The target was the chromosome partitioning protein ParA from Nitrosomonadaceae, or possibly one domain of it. ParA proteins are ATPases that help segregate bacterial DNA.

Target sequence: MNKKVITVANQKGGVGKTTLAMNMAAGLTRRGSCIVVDADPQRSATMWIDLSDSPRKFPARVVLAKSEIKKQIKQLQAKFDYIVIDCPPEIKSDSTMSAMEISKILLIPLLPSPLDLWASTCIEELIKRVRRVNPTISAFVVLNQIEPRSAMSRGMDGALQEINIPVLRHQLSRRASYRTAALEGCSVYDLGFRGRIASEEIDNIIDEVLVS

Starting binder, a 93-residue minibinder: GKNGGPPTPEERKKYEKLLAILKKVIKWLKEYEVEAKKRRKEAKKELKKSKDKEEKKELKEEIEYLDELIYVAQVLIKIKKGRAKKVEEKLAQ

Modelled complex:
């Protein structure tokens, strides 16, 4: 059974956690059934689909996380091939910890910044704790909002060698298409030519994560 | 090796790898700091020219964010340099 529970979590808000979650969910619907569980107290994934217009309906359902998220996820696993959990913007939250304890995959978007490098040691410690309950979890860092020609972006992957969390080879660049999809309540797959490169980035992330 | 002794060949190999990683991290942080200071200087120039209340608010927030990034880079440079010095001392035994 290749059904996967994928948690998307970060140390702080505003860094593209929900953008990654929603576009991955859209990409995953092309491979099997997919639902998004919105565990963010700001309801970011729910608000995303509220912006959606017919005919650009978002291809994955979004439901709010319940207080008993582990029970909710087990029930959803009977119905969906993929479950994407969009966590609160703080990785230490109880709901994020509960989501990680039942997930097969944890994706941690990090910006190429000193703040994200500082946060990464805290994330490593939290993953060690989660593995005591869920030893089979696969955790990955996804570098996000990369500006390839900027000194600010170059070398972050080398800097992350100091921590014991694998970094995906494929990255997400800073692109207007990600912002456009969020503003329109759709995905980069819905933007035609404007979304093609972003769609390829998301497809590459999905492929790298699922080929385990 | 262990407390107080010179590193074994295997420990030496680990220390050399760690030192190389720390040097890469320090180099990246220094380059980051330079670019962030440049962006902050540009944002401060734009703030002086601005007459729009909302644009001024956004620029002030950008400057504050860049100040934080610069500060964290500087702190991490100090921390990583300290670790690198300790590793160099172990390798010199």

The site comprised two stretches of the target, each part loop and part helix. One ran from Leu111 to Trp118 and was mostly nonpolar. The other, from Glu147 to Glu162, held Met152, Gly155, Met156 and Ala159 between charged ends. The binder lay across them with helices 1 and 2. All structures were computed, and the effect of each swap was inferred from a prediction, not measured.

## Round 1: Trp28 to Phe

Swapping Trp28 to Phe in binder helix 1 was predicted to stabilize the complex, and the variant became the current lead. Phe kept the packing on target Leu117, Gly155, Met156 and Ala159 and added packing on Arg154. It gave up contact with Pro112 to Pro114, and the hydrogen bonds to the Met152 and Arg154 backbone. Elsewhere, binder Lys24 gained a hydrogen bond to Gln161, Val25 reached Glu162, and Leu29 reached Leu117. The smaller ring may have let the helix settle more closely.

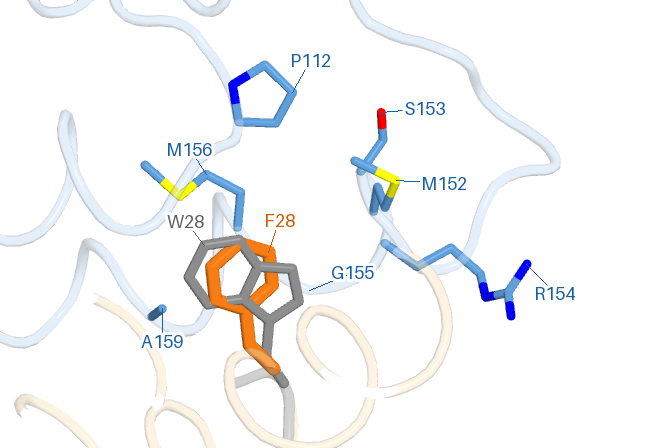
Trp28 (gray) to Phe (orange), with target residues in blue, including Pro112, Met152, Gly155, Met156 and Ala159. Throughout, dashed lines are the polar contacts of just the one model drawn; only those that persist from model to model count as bonds in the text.

## Round 2: Glu35 to Leu

With Glu35 to Leu in helix 1, the design was far less likely to bind, by the model. Both side chains packed on target Ala151 and Met152. However, binder Arg39 lost its salt bridge to Glu147, its hydrogen bond to Ser150 and its contact with Met152. Glu35, one turn away, may have held that arginine in position through its negative charge.

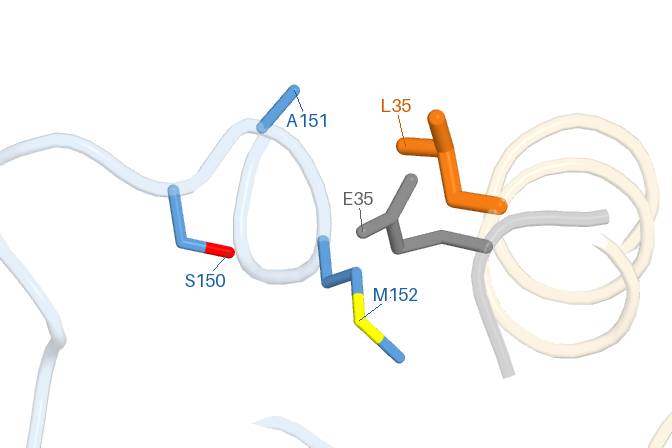
Glu35 to Leu, with target Ser150, Ala151 and Met152.

## Round 3: Phe28 to Gln

Phe28 to Gln was predicted to destabilize the complex severely. The ring had covered target Leu117 and the surface from Arg154 to Ala159, whereas the variant could not be placed reliably. A flexible, polar amide was probably a poor cover for this largely nonpolar patch.

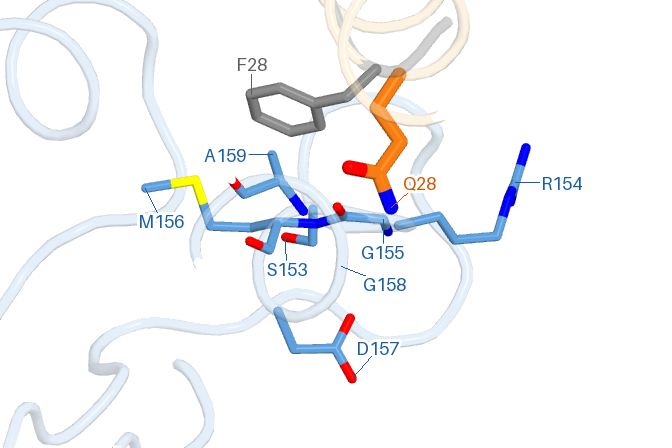
Phe28 to Gln, overlaid on the earlier design's pose, with target Ser153 through Ala159.

## Round 4: Ala73 to Asn

The swap of Ala73 to Asn in helix 2 made binding much less likely in the model. Asn still touched target Pro114, but contacts shifted elsewhere. Binder Glu35 gained Ser150 and a hydrogen bond to the Ala151 backbone, and Leu76 gained Leu117. Meanwhile Lys24 lost its bond to Gln161, Val25 lost Glu162, and Phe28 lost Leu117. A larger, polar group against the proline may have nudged the binder out of position.

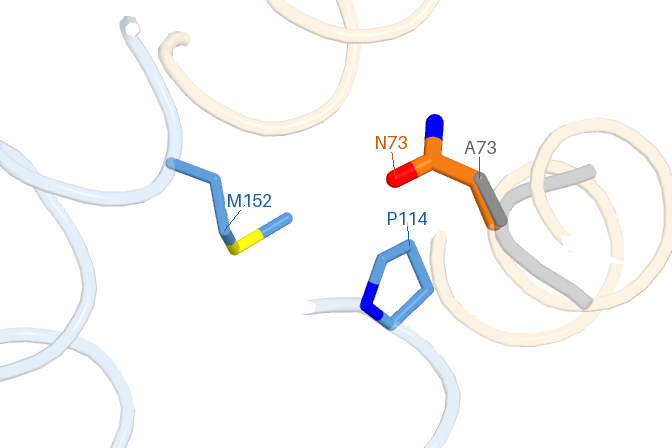
Ala73 to Asn, with target Pro114 and Met152.

## Round 5: Phe28 to Leu

A large predicted destabilization followed the swap of Phe28 to Leu. The packing around target Gly155, Met156 and Ala159 gave way to an uncertain pose. Nonpolar character alone thus seemed insufficient. Glycine leaves the backbone exposed, and a flat ring, as in Phe or Trp, can lie against it better than a branched chain.

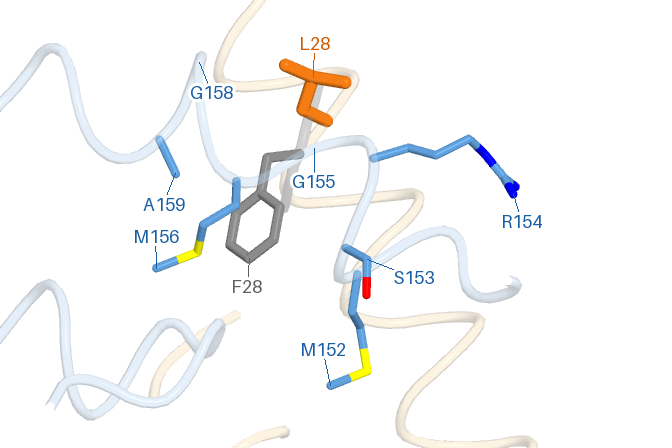
Phe28 to Leu, with target residues including Met152, Gly155, Met156 and Ala159.

## Round 6: Leu76 to Ile

Leu76 to Ile in helix 2 left predicted stability about unchanged, and the current lead was kept. Either isomer packed on target Pro114 and Trp118. Binder Ile79 gained contact with Trp118 as Val72 lost it, suggesting an even trade.

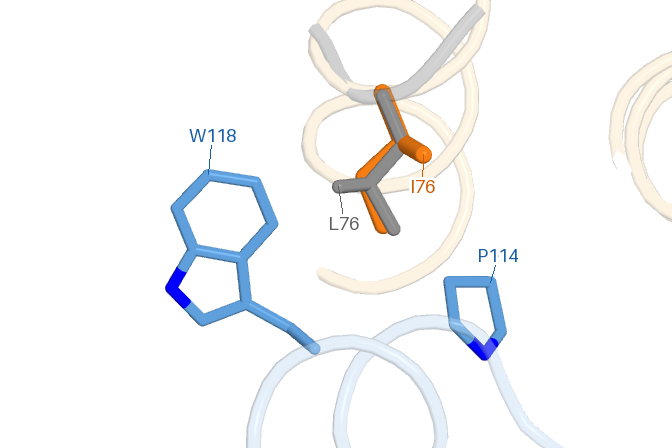
Leu76 to Ile, with target Pro114 and Trp118.

## Round 7: Leu69 to Ile

The design carrying Leu69 to Ile in helix 2 was less likely to bind, according to the model. Both residues packed on target Leu115, so the contacts did not explain the decline. Ile branches closer to the backbone and may have fitted less easily.

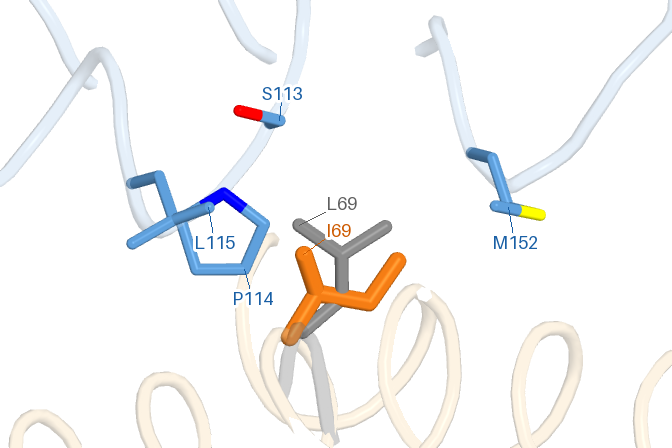
Leu69 to Ile, with target Ser113, Pro114, Leu115 and Met152.

## Round 8: Glu35 to Pro

Glu35 to Pro was expected to destabilize the complex greatly. Glu had rested on target Ala151 and Met152, but the variant had no dependable pose. Proline lacks a backbone amide hydrogen and probably distorted helix 1. Like Leu, it also removed the charge beside binder Arg39.

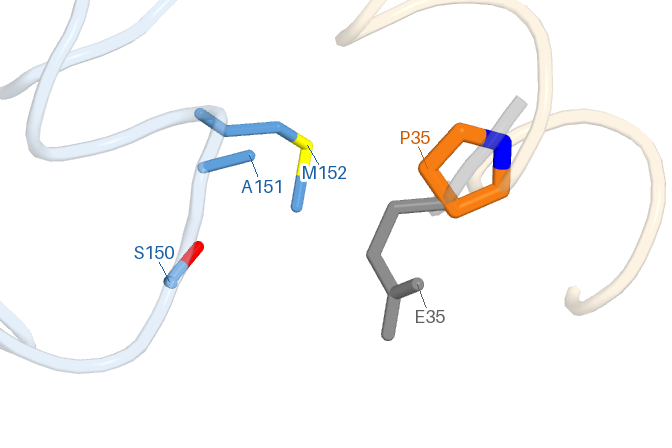
Glu35 to Pro, with target Ser150, Ala151 and Met152.

## Round 9: Ile21 to Thr

Changing Ile21 to Thr in helix 1 lowered the modelled likelihood of binding. Contact with target Gln161 and Glu162 persisted. These polar residues have nonpolar stems, which the smaller Thr perhaps covered less well, though the contacts did not establish this.

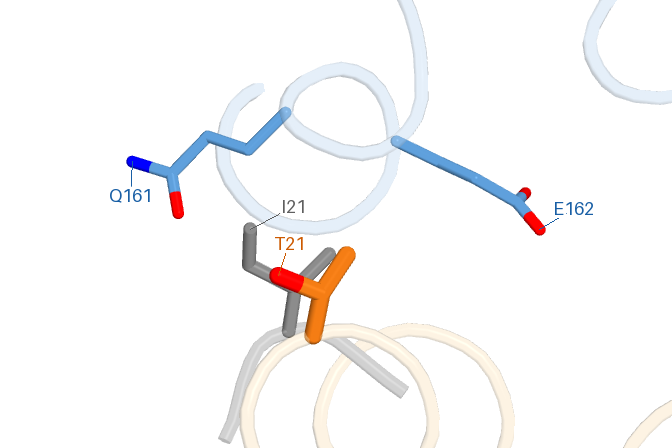
Ile21 to Thr, with target Gln161 and Glu162.

## Round 10: Tyr32 to Leu

Tyr32 to Leu, in helix 1, left the design far less likely to bind by prediction. Tyr had joined the two stretches of the site, touching target Ser113, Pro114 and Met152. With Leu, the model found no convincing arrangement. Aromatic rings pack well against proline and methionine, and Leu probably lacked the breadth to span them.

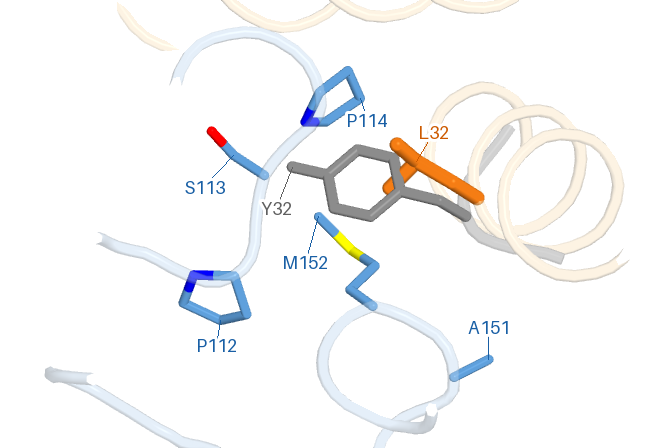
Tyr32 to Leu, overlaid on the earlier design's pose, with target Pro112, Ser113, Pro114, Ala151 and Met152.

## Round 11: Leu69 to Asn

Leu69 to Asn was predicted to stabilize the complex, and joined Phe28 in the current lead. Where Leu had only packed on target Leu115, Asn packed on Pro114 and formed hydrogen bonds to Ser113 and the Leu115 backbone. Binder Leu29 lost its contact with Leu117. The short amide apparently satisfied polar groups at the start of the target helix, which neither Leu nor Ile could do.

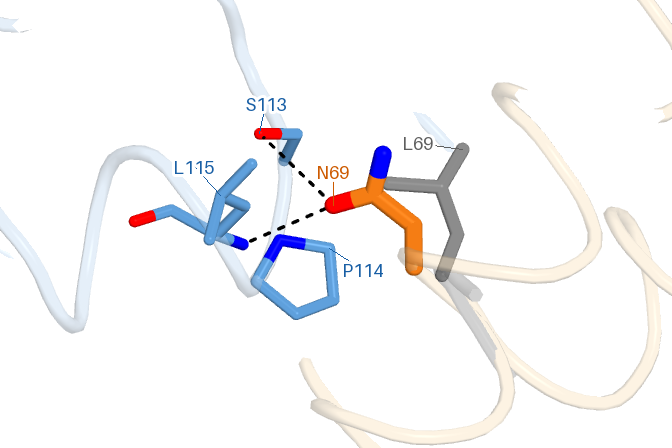
Leu69 to Asn, with target Ser113, Pro114 and Leu115.

## Round 12: Glu54 to Gln

Predicted stability was essentially the same after Glu54 to Gln in helix 2, and the swap was not retained. Neither residue touched the target consistently, so the charge probably mattered little.

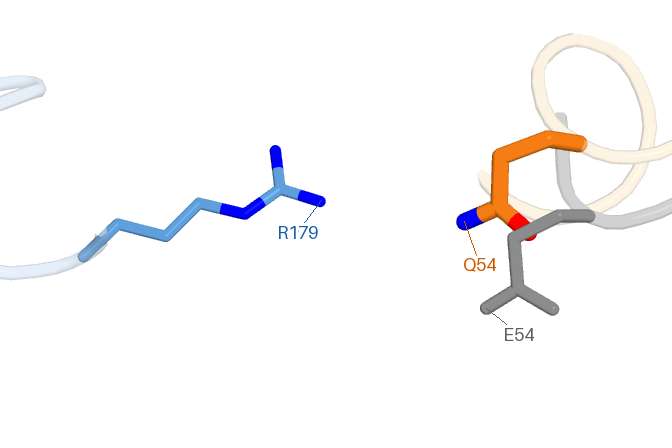
Glu54 to Gln, with target Arg179.

## Round 13: Leu66 to Pro

The model indicated that Leu66 to Pro in helix 2 would destabilize the complex. Leu had only grazed target Met152, and Pro made no lasting contact. The cost more plausibly came from disturbing the helix one turn before binder Asn69.

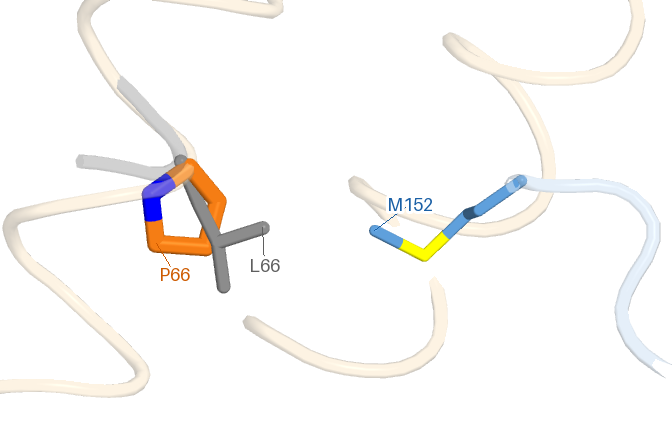
Leu66 to Pro, with target Met152.

## Round 14: Glu58 to Asp

With Glu58 to Asp in helix 2, the design was about as likely to bind, by the model, and the current lead stood. The swap shortened the side chain but kept its charge, at a position without regular target contact before or after.

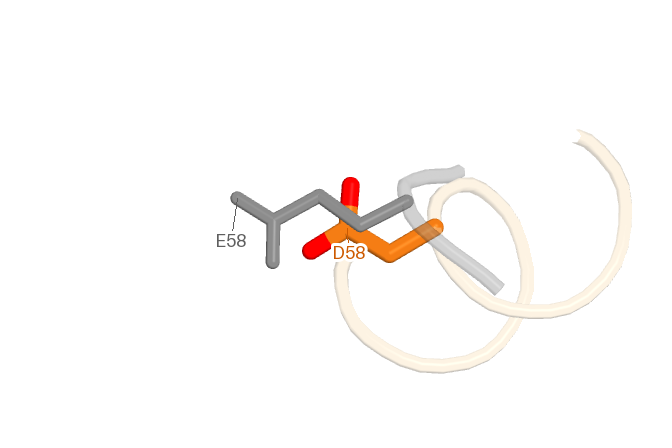
Glu58 to Asp, with no target residue near enough to be drawn.

## Round 15: Val25 to Ile

Val25 to Ile in helix 1 had no appreciable effect on predicted stability and was not carried forward. Both side chains packed on target Ala159 and Glu162. The extra carbon was apparently accommodated without finding a new partner.

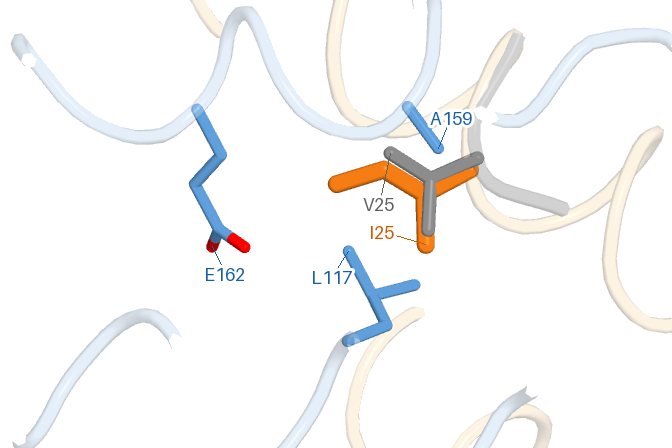
Val25 to Ile, with target Leu117, Ala159 and Glu162.

## Round 16: Tyr32 to Phe

Tyr32 to Phe left the modelled likelihood of binding about level, so Tyr stayed. Phe preserved the contacts with target Ser113, Pro114 and Met152. Together with the Leu result, this suggested that the ring mattered and the hydroxyl was dispensable.

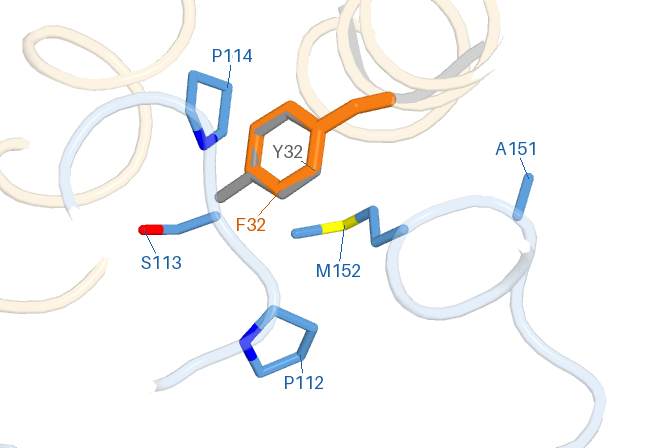
Tyr32 to Phe, with target Pro112, Ser113, Pro114, Ala151 and Met152.

## Final design and target preferences

The best design combined Trp28 to Phe with Leu69 to Asn. By the model, it was far more likely to bind than the starting binder, and its interface was predicted with confidence.

Final sequence: GKNGGPPTPEERKKYEKLLAILKKVIKFLKEYEVEAKKRRKEAKKELKKSKDKEEKKELKEEIEYLDENIYVAQVLIKIKKGRAKKVEEKLAQ

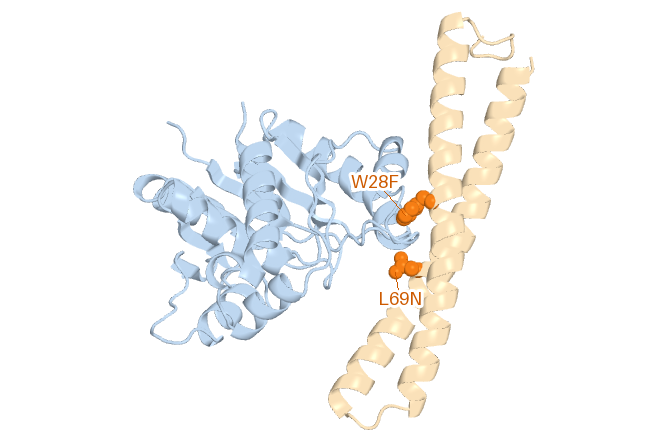
The final complex, with the target pale blue, the binder pale orange and the side chains that differ from the start as orange spheres.

The predictions favored two aromatic rings on binder helix 1: Phe at position 28, over target Gly155, Met156 and Ala159, and Tyr or Phe at 32, between Pro114 and Met152. On helix 2, they favored Asn at 69, bonding to target Ser113 and the Leu115 backbone, and a small Ala at 73 against Pro114. Nonpolar side chains suited binder positions 21 (Ile), 25 (Val or Ile) and 76 (Leu or Ile), the last covering target Trp118 alongside binder Val72 and Val75.

At the rim, Glu was preferred at binder position 35, beside the salt bridge from binder Arg39 to target Glu147. Binder Lys80 and Arg83 paired with target Glu162, and binder Lys24 bonded to Gln161, although these basic residues were never varied. The predictions disfavored losing either ring, placing Thr at 21, Leu at 35, Ile at 69 or Asn at 73, and introducing proline into either helix.